# Mutating a minibinder against a bacterial two-component transcriptional regulator

Target, a bacterial two-component transcriptional regulator: MLARRANPDSVQTKLSVGDLELDLLTRKVQRAGQDIDLQPREFRLLEYLMKHSGQVVTRTMLLENVWEYHFDPQTNVIDVHISRLRSKIDKNFEEPLLHTIRGAGYSLRAAD

Starting binder: EEDLDEELERLQRRYQRAYNRLQRLDYRVDDLWDEYYRRGRRSRRRRRERQRIYDALDRLWQKLDRLYDRIMEIQERRRRRRRRRRRRRRRR

This is the structural model for those sequences.
């Protein structure tokens, strides 16, 4: 999924996957037009997943790029944050966007 | 004191049990969504099961967060106890 591009005089400031939209400037997140309230780590996690839309994102990638190696031996903090994010963006909607790819990691993508 | 060590062990067991349940429920949610996509099934029973599981996950997340904070607090109190004991062992 490619994010919609802004004009050439500005950096791309919005990401979109299906009906999920994230505004990098205002830090607002919406799913199907409904505001989603995210804590700062959840926002960074979602941003990273959206920038890699359709790709498998491993726990190592998340540790390196979202946690910046600050969680040395306890990788289950990543899994807890993924679980909370999934609840916030998928629970009350008709289609899931956040998927667990068993043995590999996580992927954010719209339904086929 | 010895109560700190026992409390830490109890909190760590509770954390591990809550995490194991959270992981199990996350896998179950994935299975329910995969079934919906691959098979095209629609079921009010499955939808209700997904909702209950999401509600349980929200509670587990909150519990894990609280347990983590308590574990960190107890570990810091144990460090302070250790430093005080080392100071008291000096002889004259």
């Amino acid at each position: 999924m490619l994010a919609r591009r802004a004009n050439p005089d500005s950096v791309q400031t919005k990401l979109s996957v299906g009906d999920l939209e994230l505004d990098l400037l205002t830090r607002k997140v919406q799913r199907a037009g409904q505001d989603i309230d995210l804590q700062p780590r959840e926002f960074r996690l979602l941003e990273y997943l959206m920038k890699h839309s359709g790709q498998v994102v491993t726990r190592t990638m998340l540790l390196e790029n979202v946690w910046e190696y600050h969680f040395d031996p306890q990788t289950n903090v990543i899994d807890v944050h993924i679980s909370r994010l999934r609840s916030k963006i998928d629970k009350n909607f008709e289609e899931p966007l956040l998927h667990t790819i068993r043995g590999a990691g996580y992927s954010l993508r719209a339904a086929d | 004191e010895e109560d700190l060590d026992e409390e830490l062990e109890r909190l760590q067991r509770r954390y591990q049990r809550a995490y194991n349940r959270l992981q199990r429920l996350d896998y179950r949610v994935d299975d329910l969504w995969d079934e919906y996509y691959r098979r095209g099934r629609r079921s009010r029973r499955r939808r209700r099961e997904r909702q209950r599981i999401y509600d349980a996950l929200d509670r587990l997340w909150q519990k894990l967060d609280r347990l983590y904070d308590r574990i960190m607090e107890i570990q810091e109190r144990r460090r302070r106890r250790r430093r005080r004991r080392r100071r008291r062992r000096r002889r004259r």

All structures and binding effects described here were predicted by computation, not measured in a laboratory.

## Trial 1: L22Y+R47K

In the starting binder, L22 rested on the target's S83 and R47 formed a salt bridge with the target's E94. Predicted affinity fell with this pair of mutations. The variant could not be placed reliably on the target. Tyrosine may have been too bulky, or the shorter lysine a poorer partner for E94.

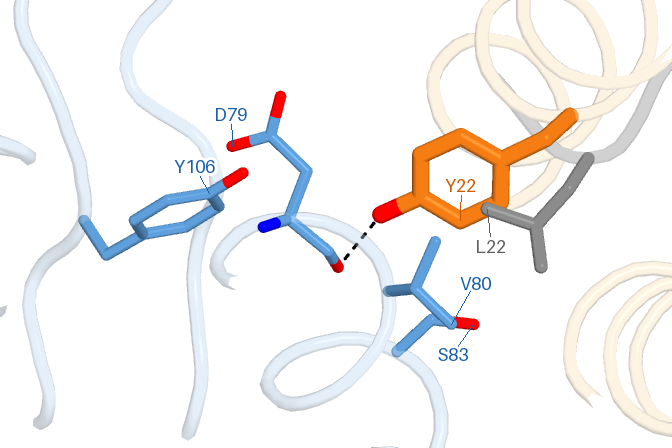
L22Y near target D79, V80 and S83, with the old side chain gray, the new one orange and target residues blue. These views use one predicted model apiece and draw its polar contacts as dashes; some don't hold up in repeat predictions, and the text doesn't count them.

## Trial 2: L22Y+L64E

The same tyrosine replaced L22 beside target S83, while L64, which touched target V80, became glutamate. This combination was predicted to be very harmful, and its binding position was uncertain. A charge against valine's hydrocarbon surface was a plausible extra cost, since burying a carboxylate strips away its water.

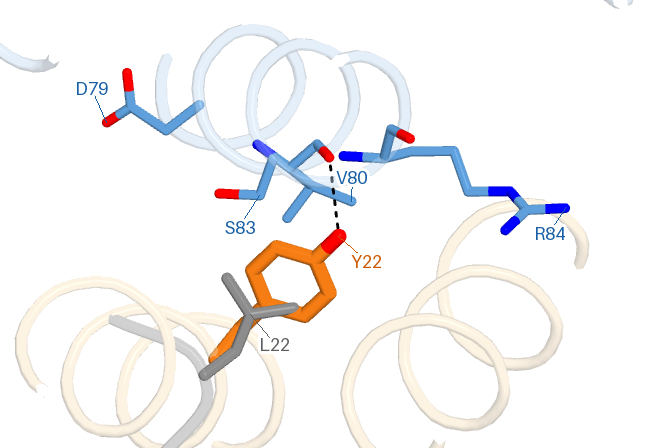
L22Y with target D79, V80, S83 and R84.

## Trial 3: D26A+Y54E

The binder's D26 hydrogen-bonded to target S83 and paired with R86, while its Y54 lay against target R86, S87 and K91. Predicted affinity dropped sharply, and no dependable arrangement emerged. Alanine could make neither of aspartate's polar bonds. Glutamate, though opposite in charge to R86 and K91, lacked a ring to cover their long carbon stems.

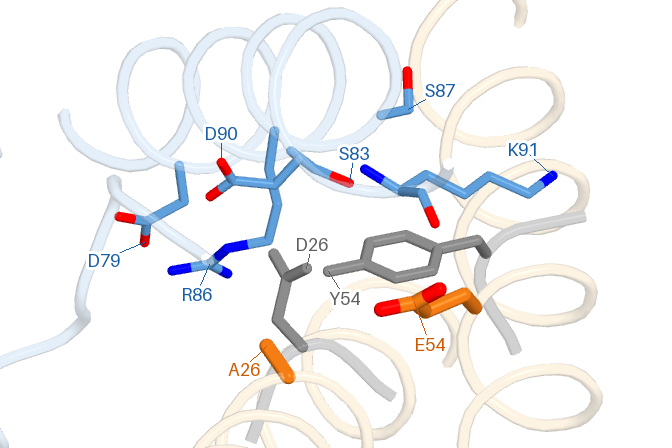
Y54E and D26A among target S83, R86, S87 and K91.

## Trial 4: Y37F+Y54K

Y37, in a binder loop, touched target P96 and A111, and Y54 covered target R86, S87 and K91. The two mutations were predicted to do great harm. Without a trustworthy complex the cause remained open, but a lysine between two positive residues seemed a likelier problem than the loss of a hydroxyl in the loop.

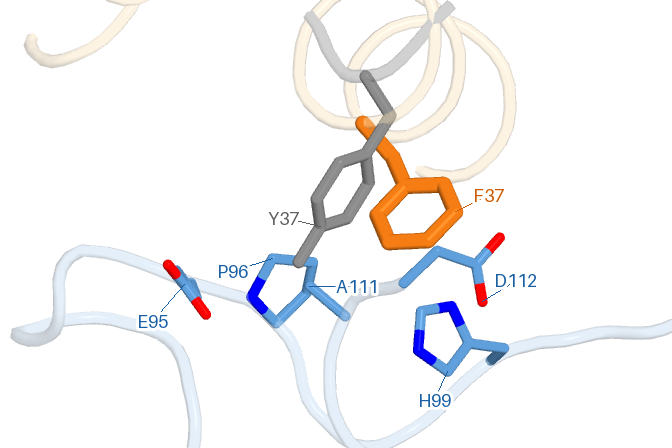
Y37F, laid onto the earlier design's pose, near target E95, P96 and A111.

## Trial 5: D26W+D30E

Both binder aspartates formed salt bridges with target R86, and D26 also bonded to S83. Modelled affinity fell, and the variant found no convincing placement. Glutamate preserved one charge, but tryptophan removed the other and may have crowded a site suited to a short polar group.

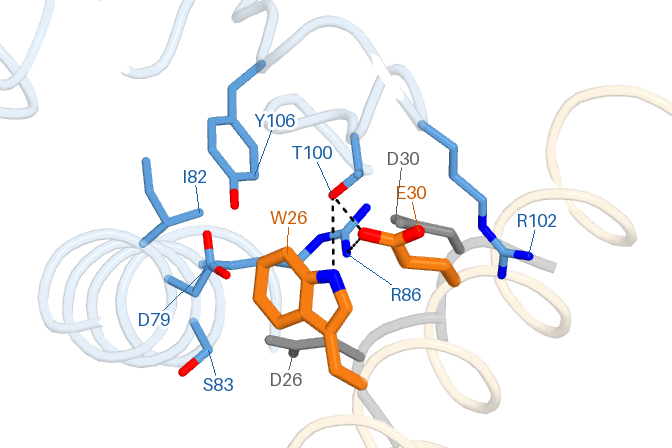
D26W and D30E around target S83, R86, T100 and R102.

## Trial 6: Y19F+D30I

The binder's Y19 leaned on target N76 and D79 and hydrogen-bonded to the latter, while D30 paired with target R86. Predicted affinity rose, and this variant replaced the starting design as the incumbent.

F19 kept both neighbours and added target V80, while I30 settled against R86 and T100. Two polar interactions had been exchanged for wider nonpolar contact, which may have been worth more because exposed polar bonds compete with water. Neither mutation could be credited alone.

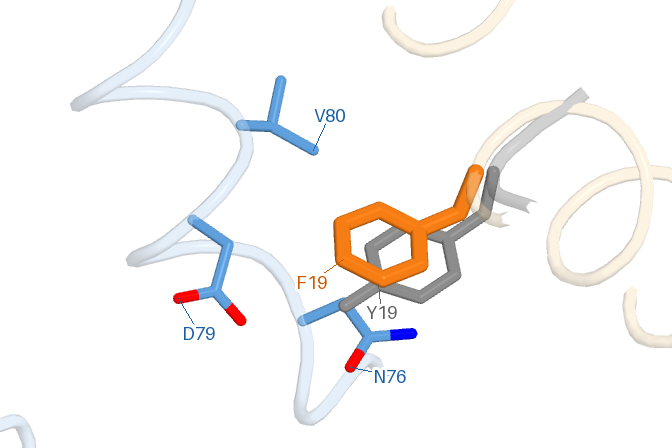
Y19F beside target N76, D79 and V80.

## Trial 7: I30T+Y54R

In the new incumbent, I30 touched target R86 and T100, and Y54 touched S87 and K91. These replacements were predicted to be strongly harmful, leaving the binding position unresolved. Threonine offered less nonpolar surface than isoleucine, and arginine brought positive charge to an already positive patch.

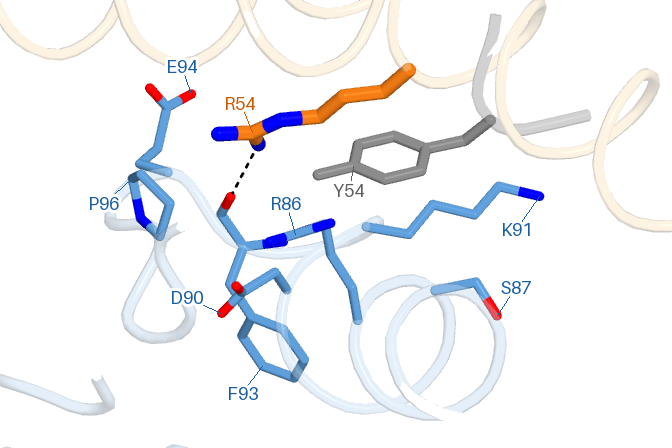
Y54R with target R86, S87, D90 and K91.

## Trial 8: D31W+Y68T

The binder's D31 made a salt bridge with target R102, and its Y68 rested against target Q74. Computed affinity went down. Neither W31 nor T68 held a lasting contact with the target, so the variant apparently gave up two peripheral interactions and got nothing back.

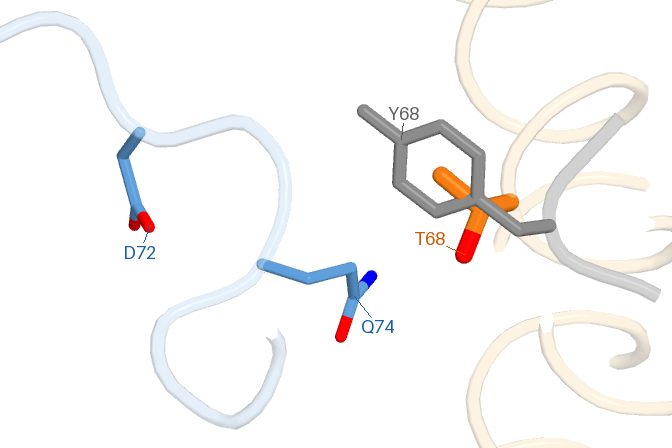
Y68T near target D72 and Q74.

## Trial 9: W33F+L64M

W33 lay on the target's E94 and P96, and L64 on its V80. The pair was predicted to be harmless but no real improvement, so the incumbent stayed.

F33 touched target D90 and P96, and M64 kept V80. Binder L22 also reached V80, and Y36 reached E94. Both positions seemed to tolerate a replacement of similar character.

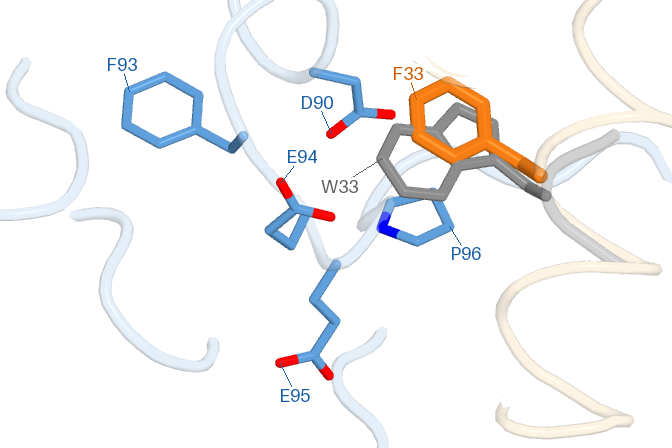
W33F beside target D90, E94 and P96.

## Trial 10: D26E+D31E

Each binder aspartate grew by one carbon: D26, which engaged target S83 and R86, and D31, which paired with R102. Predicted affinity fell. E26 retained all its interactions, whereas E31 no longer held R102. That lost bridge was the visible difference, though the longer side chain at 26 may also have cost something in flexibility.

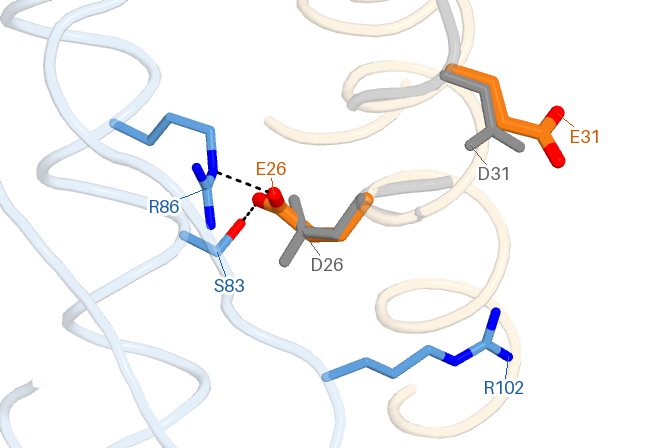
D26E and D31E with target S83, R86 and R102.

## Trial 11: Y54D+L64Y

Binder Y54 sat against target S87 and K91, and L64 against V80. The prediction was a large loss of affinity, with no credible fit to the target. Aspartate removed the ring at 54, as the other charged replacements had, and a rigid tyrosine may have fitted poorly where leucine and methionine had both been accommodated.

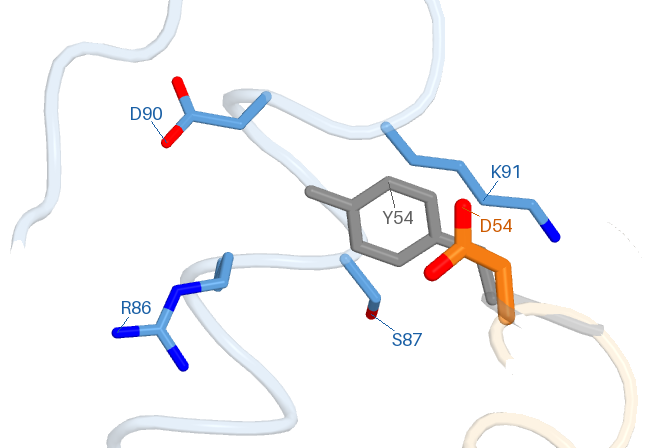
Y54D among target R86, S87, D90 and K91.

## Trial 12: L22I+R42M

L22 touched target S83, whereas R42, in the binder's second helix, had no persistent partner on the target. Together the mutations were predicted to be very harmful, and the complex was poorly defined.

The contacts did not explain so large an effect. Isoleucine branches closer to the backbone than leucine and may have fitted badly, but an effect of R42M on the binder's fold could not be excluded.

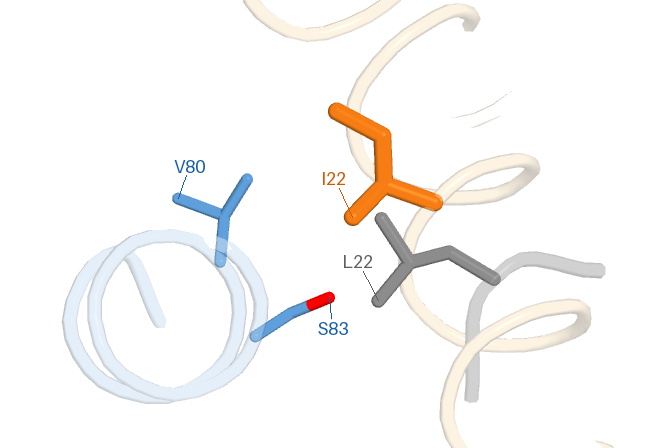
L22I next to target V80 and S83.

## Trial 13: Y15L+Y54R

The binder's Y15 touched target Q74, and its Y54 covered S87 and K91. Expected affinity fell steeply, and the variant could not be positioned with confidence. Y54R had now fared badly with two different partners, which cast suspicion on the arginine and left the effect of Y15L unclear.

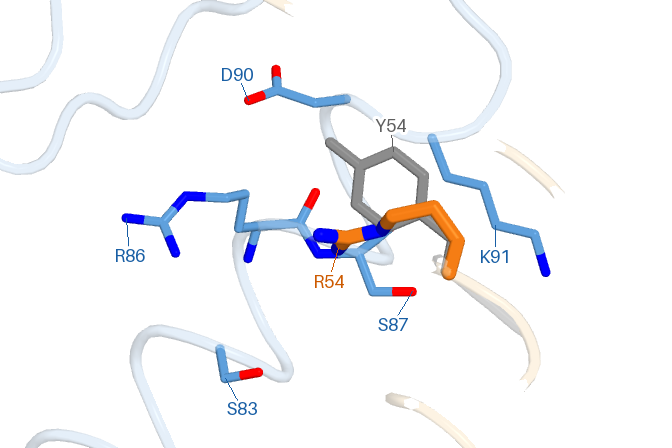
Y54R, laid onto the earlier design's pose, near target R86, S87 and K91.

## Trial 14: Q12Y+W33Y

Binder Q12 only grazed target Q74, while W33 lay on E94 and P96. The two tyrosines were predicted to be helpful, and the variant became the incumbent.

Y12 lay against target D72 and Q74 and hydrogen-bonded to D72. Y33 kept tryptophan's neighbours and bonded to the backbone of target D90 and F93, which phenylalanine could not have done. Elsewhere, binder Y15 gained contact and a backbone hydrogen bond with N76, and R50 paired with E94, while Y37 lost a contact with E95. The benefit probably came from combining ring packing with new hydrogen bonds at both ends of the interface.

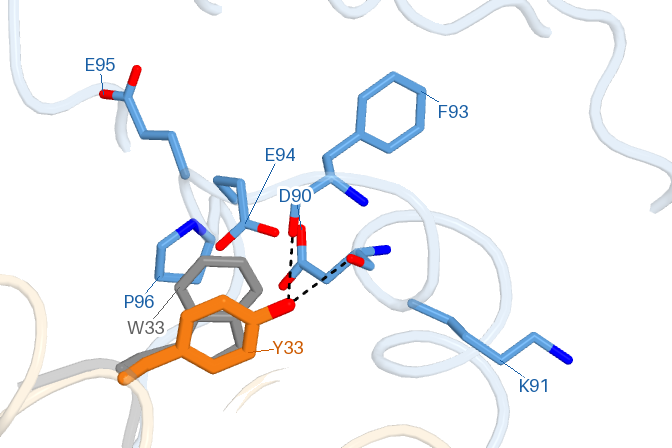
W33Y with target D90, F93, E94 and P96.

## Trial 15: F19Y+I71Y

Binder F19, which touched target N76, D79 and V80, reverted to tyrosine, and I71, which just brushed D72 and T75, became tyrosine too. Predicted affinity fell a long way.

Y19 recovered its hydrogen bond to D79, and Y71 merely skimmed Q74. However, binder Y12 lost its hold on D72, and Y15 its bond to the N76 backbone. Either mutation might have disturbed this neighbouring network.

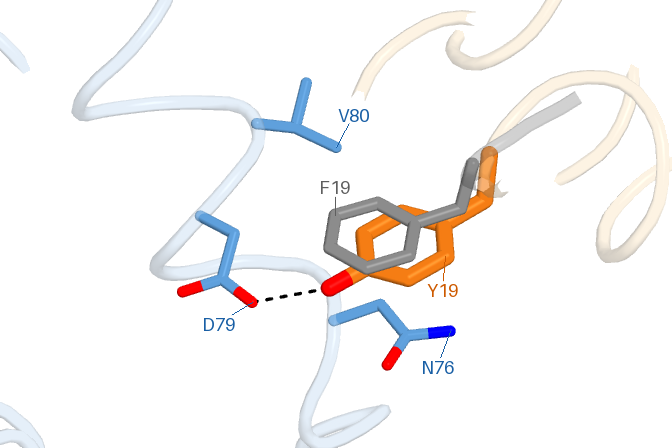
F19Y against target N76, D79 and V80.

## Trial 16: Y54F+W61H

Y54 touched target S87 and K91, while W61 lay along S83, R84 and S87 and hydrogen-bonded to S83. Modelled affinity rose, making this variant the incumbent.

F54 contacted R86 as well as S87 and K91. H61 gave up S87 but kept the S83 bond and added one to the backbone of R84. Binder D58 gained a salt bridge with K91, while D31 lost its bridge with R102. The ring, rather than the hydroxyl, appeared to matter at 54, and compact histidine seemed to suit the target helix, though their contributions were not separated.

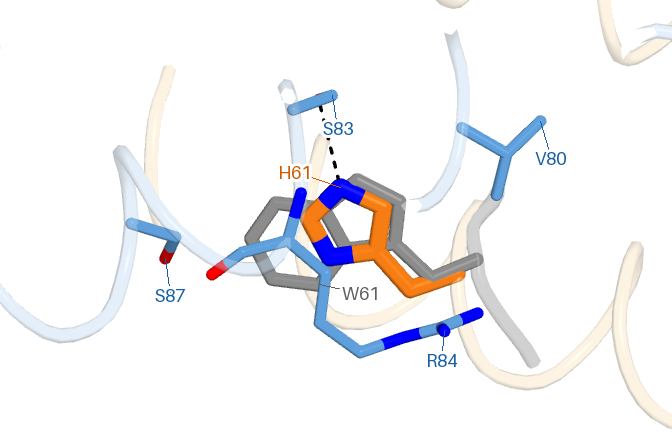
W61H beside target S83, R84 and S87.

## Trial 17: F19Q+H61K

Binder F19 covered target N76, D79 and V80, and H61 both touched and hydrogen-bonded to S83 and R84. Replacing the two rings was predicted to be highly harmful.

Q19 bonded to D79 and the N76 backbone but lost the ring's packing. K61 touched V80, S83 and R84, bonding to S87 and the S83 backbone. Binder L22, Y27 and I71 picked up contacts, but D26 let go of S83 and I30 of T100. The new polar bonds probably could not repay those losses, and lysine also put a positive charge beside R84.

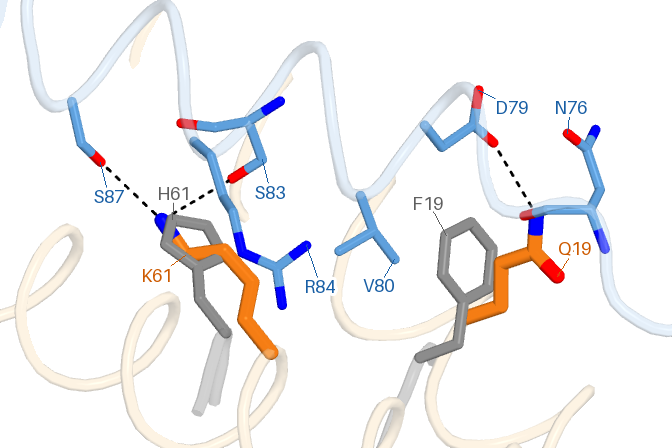
H61K and F19Q with target N76, D79, V80, S83, R84 and S87.

## Trial 18: R47F+I71V

The binder's R47 paired with target E94, and I71 lightly touched D72 and T75. Predicted affinity was essentially unchanged, and the incumbent was kept. F47 only grazed E94, and V71 only grazed D72. The lost salt bridge seemed dispensable here, perhaps because binder R50 could also pair with E94.

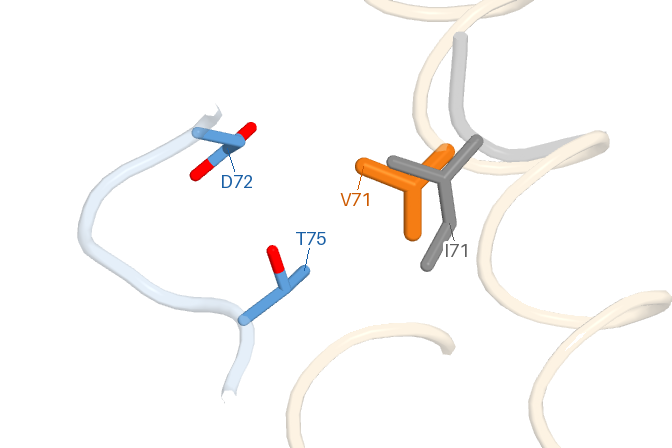
I71V near target D72 and T75.

## What this target wants from a binder

The best design came from trial 16 and carried Q12Y+Y19F+D30I+W33Y+Y54F+W61H. Its predicted affinity was far above that of the starting binder, and its interface was modelled with confidence.

Final binder: EEDLDEELERLYRRYQRAFNRLQRLDYRVIDLYDEYYRRGRRSRRRRRERQRIFDALDRLHQKLDRLYDRIMEIQERRRRRRRRRRRRRRRR

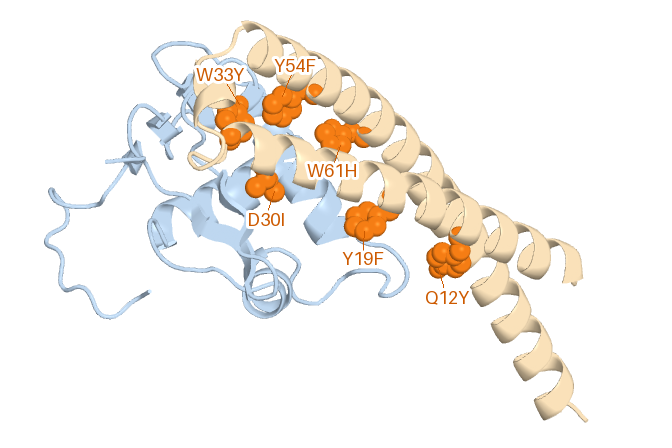
The final complex, with the target pale blue, the binder pale orange and side chains that differ from the start as orange spheres.

Along the target helix, the predictions favored nonpolar cover from the binder: phenylalanine at 19 over N76, D79 and V80, leucine at 22 on S83, isoleucine at 30 on R86 and T100, and leucine or methionine at 64 on V80. Position 54 gave the most consistent lesson, favoring an uncharged ring over R86, S87 and K91.

The favored polar groups had specific partners. Binder D26 held S83 and R86, H61 bonded to S83 and the R84 backbone, and D55, D58 and D65, never mutated, paired with K91 or R84. At the ends, tyrosines at 12 and 33 supplied both packing and hydrogen bonds to the target loop at D72 and the backbone of D90 and F93.

The predictions argued against charge of either sign at 54, and less firmly against replacing L22 or D26, putting glutamate or tyrosine at 64, or trading the rings at 19 and 61 for flexible polar chains. Because mutations came in pairs, these preferences were inferences from combinations.